Mutating a nanobody against a Kosmotoga cysteine methyltransferase

The target was a cysteine methyltransferase from Kosmotoga sp., or possibly one domain of it, with this sequence: MQKRSLFKKIYDAVKLIPAGRVTTYGQIGKYIGCSAKYVGYALSSLNRSDVPWHRVINSKGRISIKNIEGYYLQRQLLEQEGIIFKEDNSVDLEQYIYKFDNIEHNILE

The binder was a 121-residue nanobody, numbered sequentially rather than by an antibody scheme, which began as: QVQLVESGGGLVQAGGSLRLSCAASGRTLSNDAFGWFRQAPGKEREFVAVVYEPYGLIDYAHSVKGRFTISRDNAKNTVYLQMNSLKPEDTAVYYCAVIPPNPGFDAETYWGQGTQVTVSS

The two are predicted to dock like this:
Amino acid sequence: MQKRSLFKKIYDAVKLIPAGRVTTYGQIGKYIGCSAKYVGYALSSLNRSDVPWHRVINSKGRISIKNIEGYYLQRQLLEQEGIIFKEDNSVDLEQYIYKFDNIEHNILE
Amino acid sequence: QVQLVESGGGLVQAGGSLRLSCAASGRTLSNDAFGWFRQAPGKEREFVAVVYEPYGLIDYAHSVKGRFTISRDNAKNTVYLQMNSLKPEDTAVYYCAVIPPNPGFDAETYWGQGTQVTVSS
């Protein structure tokens, strides 16, 4: 299937994540059937405002953006939604993780 | 390519007010956050204020909350920083920033050249 079809599936999956929850690039990749790296690529290619890209973080519970202004933006969006960062700048994934399930995956089509 | 032009800086007595403007051009910026940052001599650039409309984010550094107000005029593609009750510690070069969404990768942030704000005691 074409690259743009896969991007749409990734974006639709990210739209399922409610405010106050997060998931990881790897969890989306497992749900869609692609690599965590490809998920990151799709999200960095966003040009639409209806996808909550800020709710996707890495498997260590940390924001992956390297520059300070982008890091700050994602952190503030998450904190606005009630997510609390630890002193080491990670979040408690067990508390905040949104897990996809097979029923929802089938419905997304 | 986004071009940012700040204006409105200057010298003001403590307790006074200034209004900074940042006019953006180049492309539609509806998916981008607008931020103000500042840098005093010998210090690192620090966050001042941000607005990001898609998720209703308006936030301020603790040191300016209640005194500064960020606002945006989408028709003019311009963001403002109203600075009231200014203090000598607010003295800095103020930079406008346009921050695109870029989860997990480097974002291409656009910065203005800065405008000097000096608050005399």

The site combined helical residues, including Y41, S44, E69, L73 and L77, with loop residues such as S49 to H54. The binder's CDR2 lay against the S49 to H54 loop and L77, CDR3 reached toward Y25 and S44, and framework residues flanked E69. All the structures and outcomes described here were computed, not measured.

The opening step combined Y55R and G104P and was predicted to be strongly deleterious. Binder Y55 had hydrogen-bonded to the backbone of target V51, lain against P52, H54 and L77, and bonded to Q80 through its own backbone. Binder G104 had made a backbone hydrogen bond to target Y25. The mutant could not be placed reliably, and neither mutation could be blamed separately.

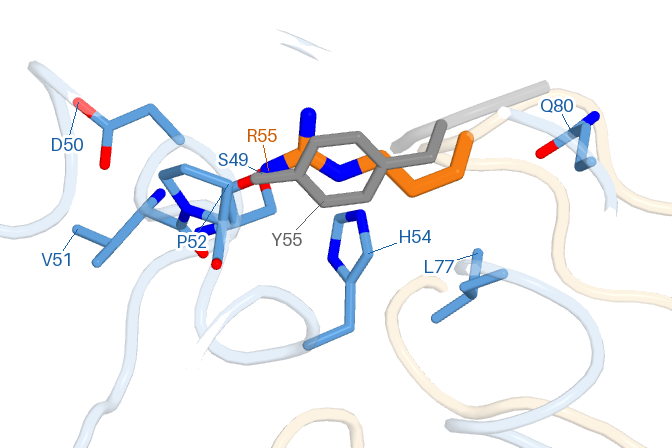
Y55R near target V51, P52, H54 and Q80, with the old side chain gray, the new one orange and target residues blue. These views use one predicted model apiece and draw its polar contacts as dashes; the text follows the consensus of the predictions, so the two can differ.

Next came I99F with P103V, and predicted affinity was lower. Binder position 99 still touched target E69 and L73, and position 103 still touched L43 and W53. With the same partners before and after, the contacts did not explain the loss.

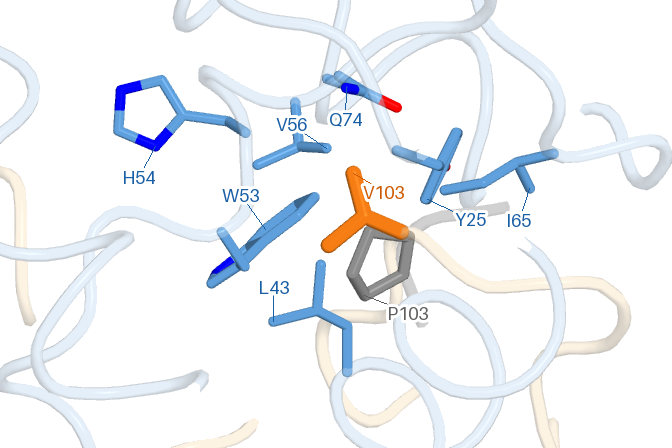
P103V with target L43, W53 and I65.

G104P alone was predicted to be deleterious. Proline has no backbone NH and restricts the chain, either of which could explain why the bond to target Y25 disappeared. The new ring only grazed Y25, S64 and I65, and binder P103 lost its contact with target W53.

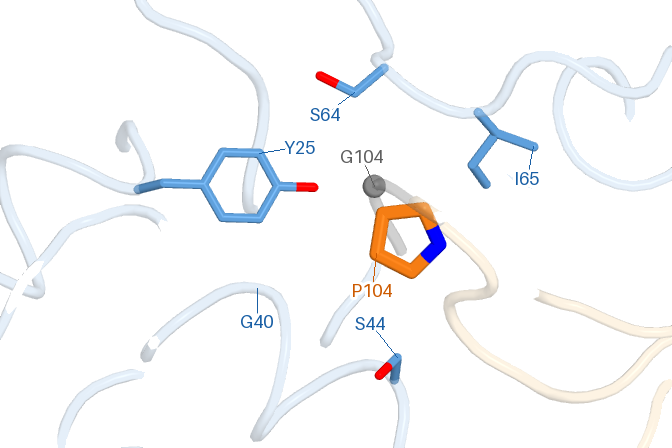
G104P with target Y25, S64 and I65.

Pairing N31A with L57I gave much lower predicted affinity. Binder N31 had hydrogen-bonded to the backbones of target N47 and S49, which an alanine side chain cannot do. Binder L57 had rested on target Q76, L77 and Q80, where isoleucine's earlier branch might fit differently. No dependable model of the complex emerged, so the cause stayed open.

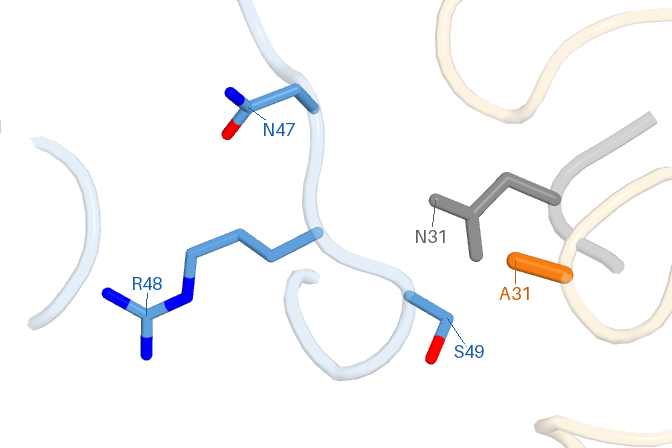
N31A with target N47, R48 and S49.

P101V was predicted to be beneficial and replaced the starting design as the current lead. Valine kept proline's contact with target W53 and added L73, a suitable partner for a small hydrophobic side chain. Binder D59 gained a hydrogen bond to target Q76, and binder T109 one to N67, although some packing was lost elsewhere. Removing proline's constraint may have let the interface resettle.

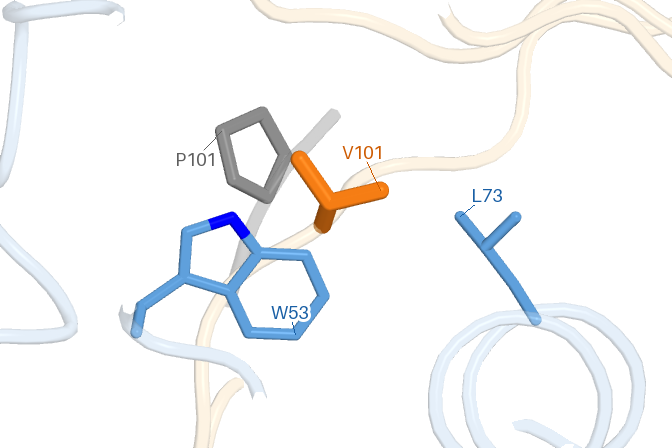
P101V with target W53 and L73.

On this new background, G104P was predicted to be neutral and was not kept. Binder G104 now only brushed target Y25 and I65, so there was perhaps less to lose, and proline merely brushed S44. Binder N102 traded target S44 for L46, while P103 came away from target L43 and W53.

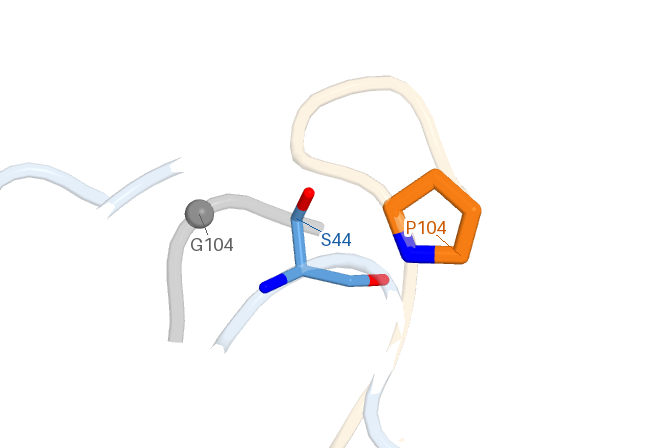
G104P near target S44, with the old binder laid onto the new pose.

With Y55T and F105R together, predicted affinity was far lower. Threonine touched target L77 but lost tyrosine's contacts with V51, P52, H54 and Q80. Binder F105 had no stable contact in the current lead, and arginine scarcely reached target S44. The contacts pointed toward position 55, though the pair did not isolate it.

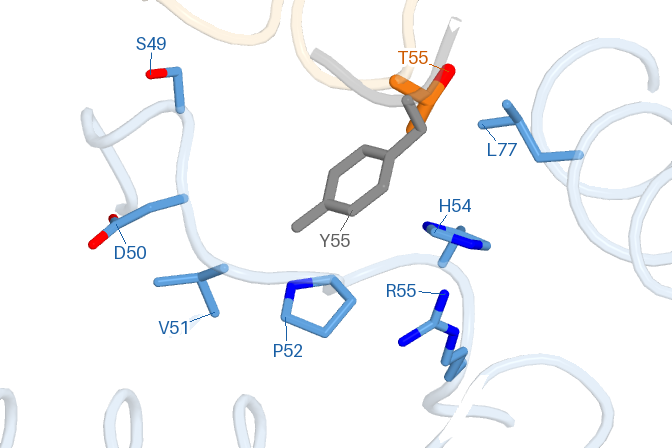
Y55T with target V51, P52, H54 and L77.

The single mutation Y55N was predicted to be strongly deleterious, and its position on the target was uncertain. Asparagine can form hydrogen bonds, but it probably lacked the reach to bond to target V51 and the broad ring to cover P52 and H54.

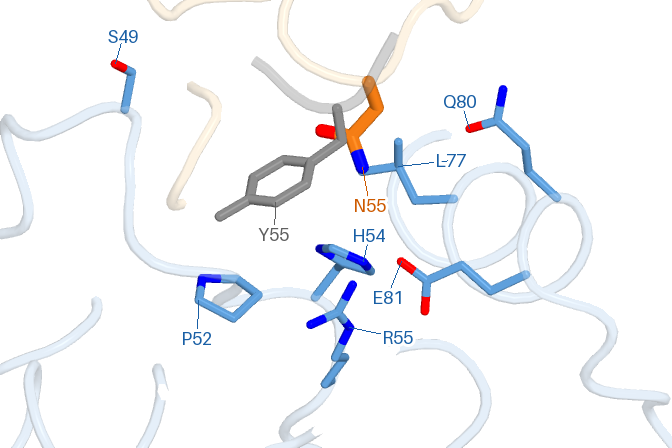
Y55N with target P52, H54 and Q80.

Predicted affinity was higher with P103G, which joined P101V in the current lead. Proline had packed against target L43 and W53, whereas glycine only skimmed those residues and I65. However, binder F105 now settled against target G40. A more flexible CDR3 may have been worth more than the packing given up.

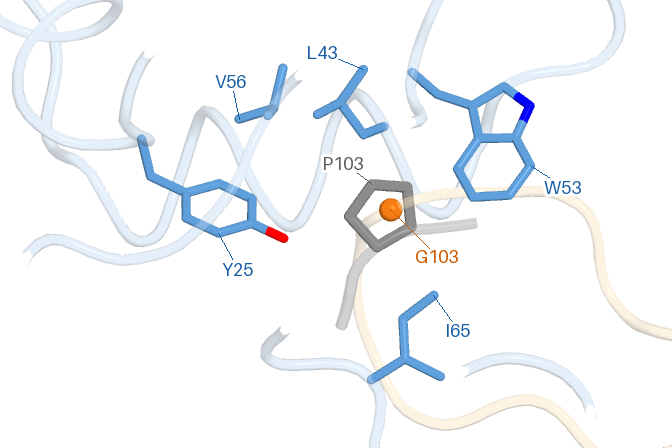
P103G with target L43, W53 and I65.

G104P, now beside G103, was predicted to be strongly deleterious. Glycine had hardly touched target S44, and proline gained real contact with I65, but binder V101 lost a backbone hydrogen bond to target W53. The added packing apparently came at the expense of the loop's fit.

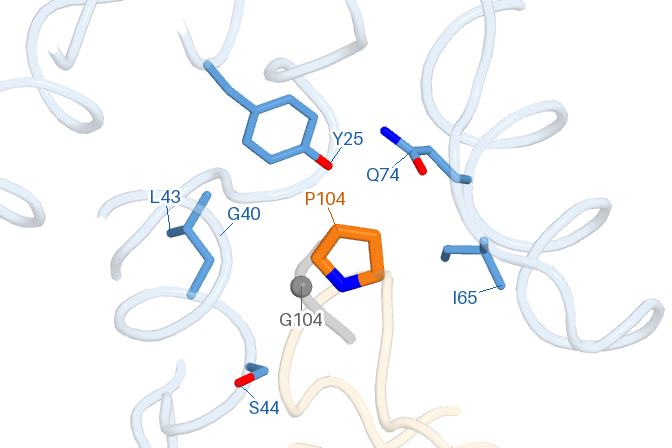
G104P with target S44 and I65.

Y55R by itself gave lower predicted affinity. Arginine still bonded to the backbone of target V51, covered P52 and H54, and added L77. The backbone bond to target Q80 passed to binder G56, and binder Y52 stopped packing on target W53. A long side chain thus imitated much of tyrosine's role, but seemed to disturb the rest of CDR2.

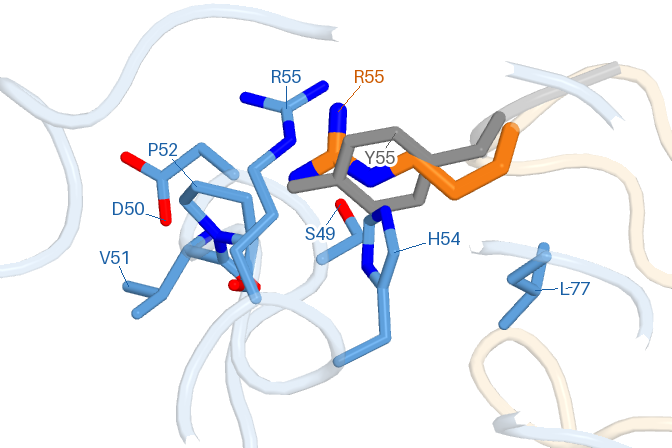
Y55R with target V51, P52, H54 and L77.

The combination of N102R and G104P was predicted to be beneficial, and both entered the current lead. Binder N102 had only grazed target L43, S44 and W53, while arginine lay against L46 and W53, surfaces suited to its long aliphatic stem and flat tip. Proline, replacing a glycine with little contact, packed against target Y25, G40 and S64. Binder V101 moved from target W53 to I65, N67 and G70. G104P alone had fared badly on the same background, so the gain depended on N102R, but arginine was never tested without proline.

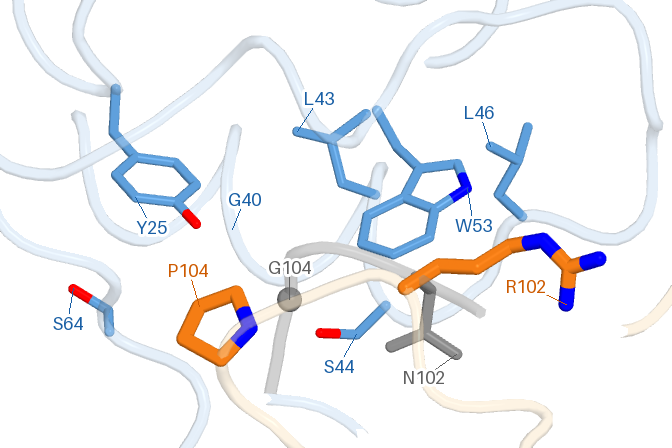
N102R and G104P with target Y25, G40, L46, W53 and S64.

Y55R was predicted to be deleterious in this setting too. Arginine kept the contacts with target P52, H54 and Q80 and added L77, but lost the hydrogen bond to V51. It also came close to the target's own R55, suggesting repulsion between the positive charges.

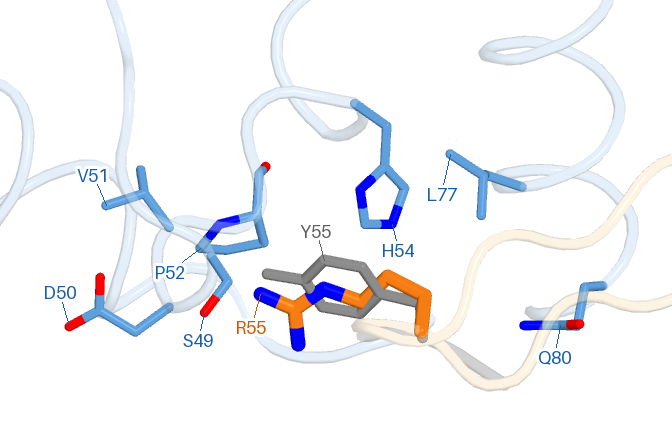
Y55R with target V51, P52, H54, L77 and Q80.

For D106S, predicted affinity was lower. Aspartate had made no lasting target contact, and serine gained a backbone hydrogen bond to target S44. Yet binder V101 lost target N67 and binder P104 lost S64, so the new bond may have come with a less favorable loop shape.

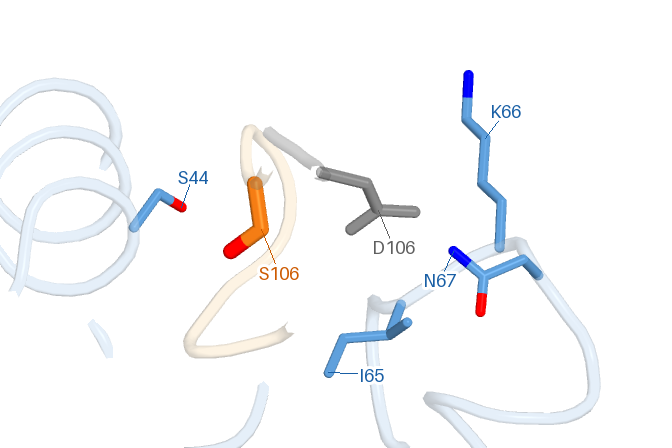
D106S with target S44, I65, K66 and N67.

A33I was predicted to be severely deleterious, leaving no trustworthy bound arrangement. Binder A33 had sat against target L73. Although isoleucine is a natural partner for leucine, there was probably room here for little more than a methyl group.

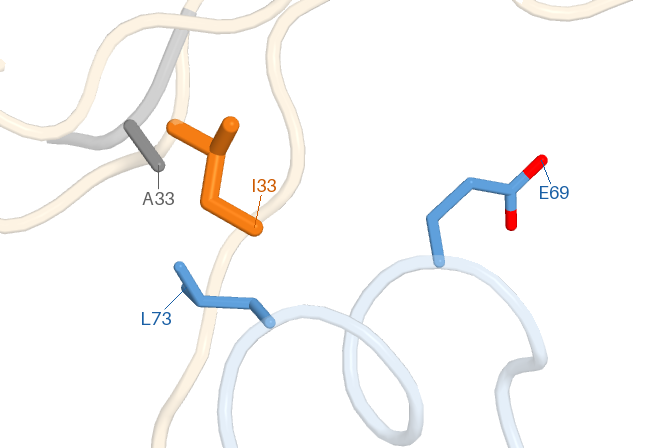
A33I with target E69 and L73.

Predicted affinity was much lower after V101L. Valine had fitted against target I65, N67 and G70, but leucine held only I65, and binder P104 lost target S64. The longer side chain likely pushed CDR3 out of a close fit.

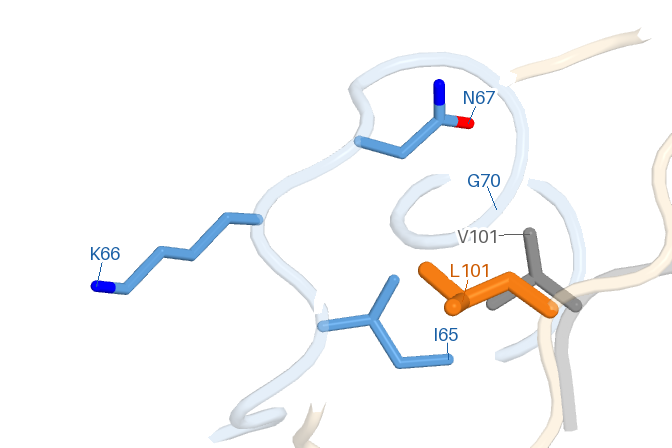
V101L with target I65, N67 and G70.

R102Y was predicted to be deleterious. Tyrosine kept target L46 but exchanged W53 for S44. Binder V101 returned to target W53, giving up I65, N67 and G70. This suggested that arginine helped maintain the loop arrangement that had appeared with it.

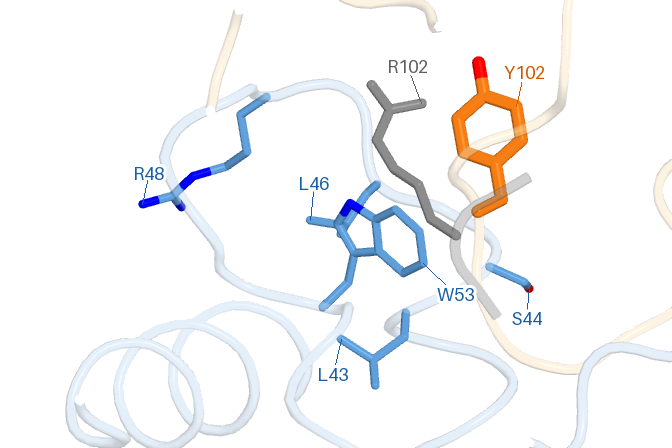
R102Y with target S44, L46 and W53.

T109E gave far lower predicted affinity and no reliable placement. Binder T109 had hydrogen-bonded to target N67 and E69. Glutamate cannot replace the hydroxyl as a donor, and it would probably have put a negative charge beside E69.

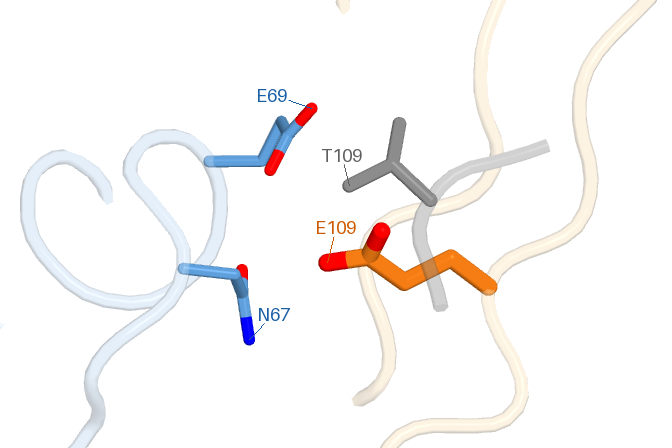
T109E with target N67 and E69.

D106L was predicted to be highly deleterious. Neither aspartate nor leucine touched the target consistently, but binder V101 and T109 both lost their contacts with target N67. As with serine, the effect seemed indirect, hinting that aspartate supported the shape of CDR3.

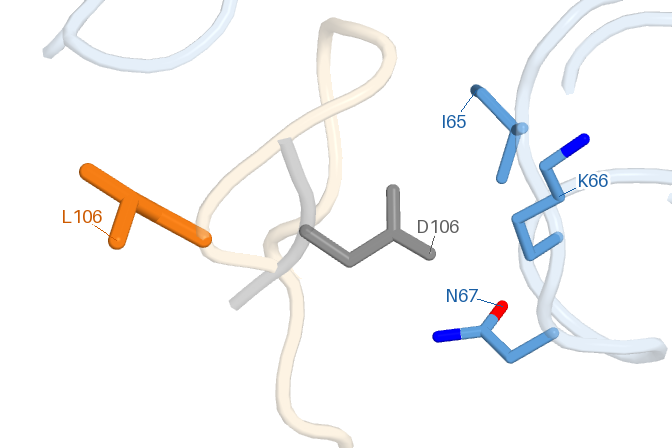
D106L with target I65, K66 and N67.

The best design therefore carried P101V, N102R, P103G and G104P. Its interface was modelled with confidence, and its predicted affinity was far higher than that of the start. Its sequence was: QVQLVESGGGLVQAGGSLRLSCAASGRTLSNDAFGWFRQAPGKEREFVAVVYEPYGLIDYAHSVKGRFTISRDNAKNTVYLQMNSLKPEDTAVYYCAVIPVRGPFDAETYWGQGTQVTVSS

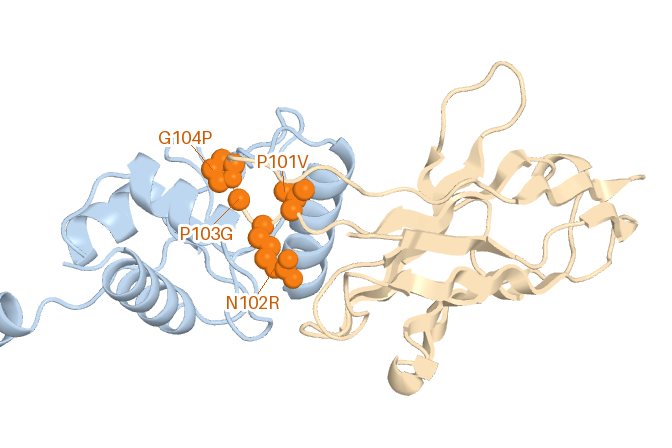
The final complex, with the target pale blue, the binder pale orange and side chains that differ from the start shown as orange spheres.

Against this target, the predictions favored keeping tyrosine at binder position 55, with its ring on target P52 and H54 and a hydrogen bond to the V51 backbone. They also favored a small alanine at 33 against target L73 and threonine at 109 bonding to N67 and E69. Binder Y52, L57, D59 and I99 supplied further contacts across target W53 and the helix from E69 to Q80, though none was tested alone.

In CDR3, the predictions favored compact valine at 101 against target I65, N67 and G70, arginine at 102 over L46 and W53, glycine at 103, and aspartate at 106 despite its lack of steady contact. Proline at 104, against target Y25, G40 and S64, was favored only together with R102. The changes to avoid were extra bulk at 33 or 101, short or positive side chains at 55, a negative charge at 109, and serine or leucine at 106.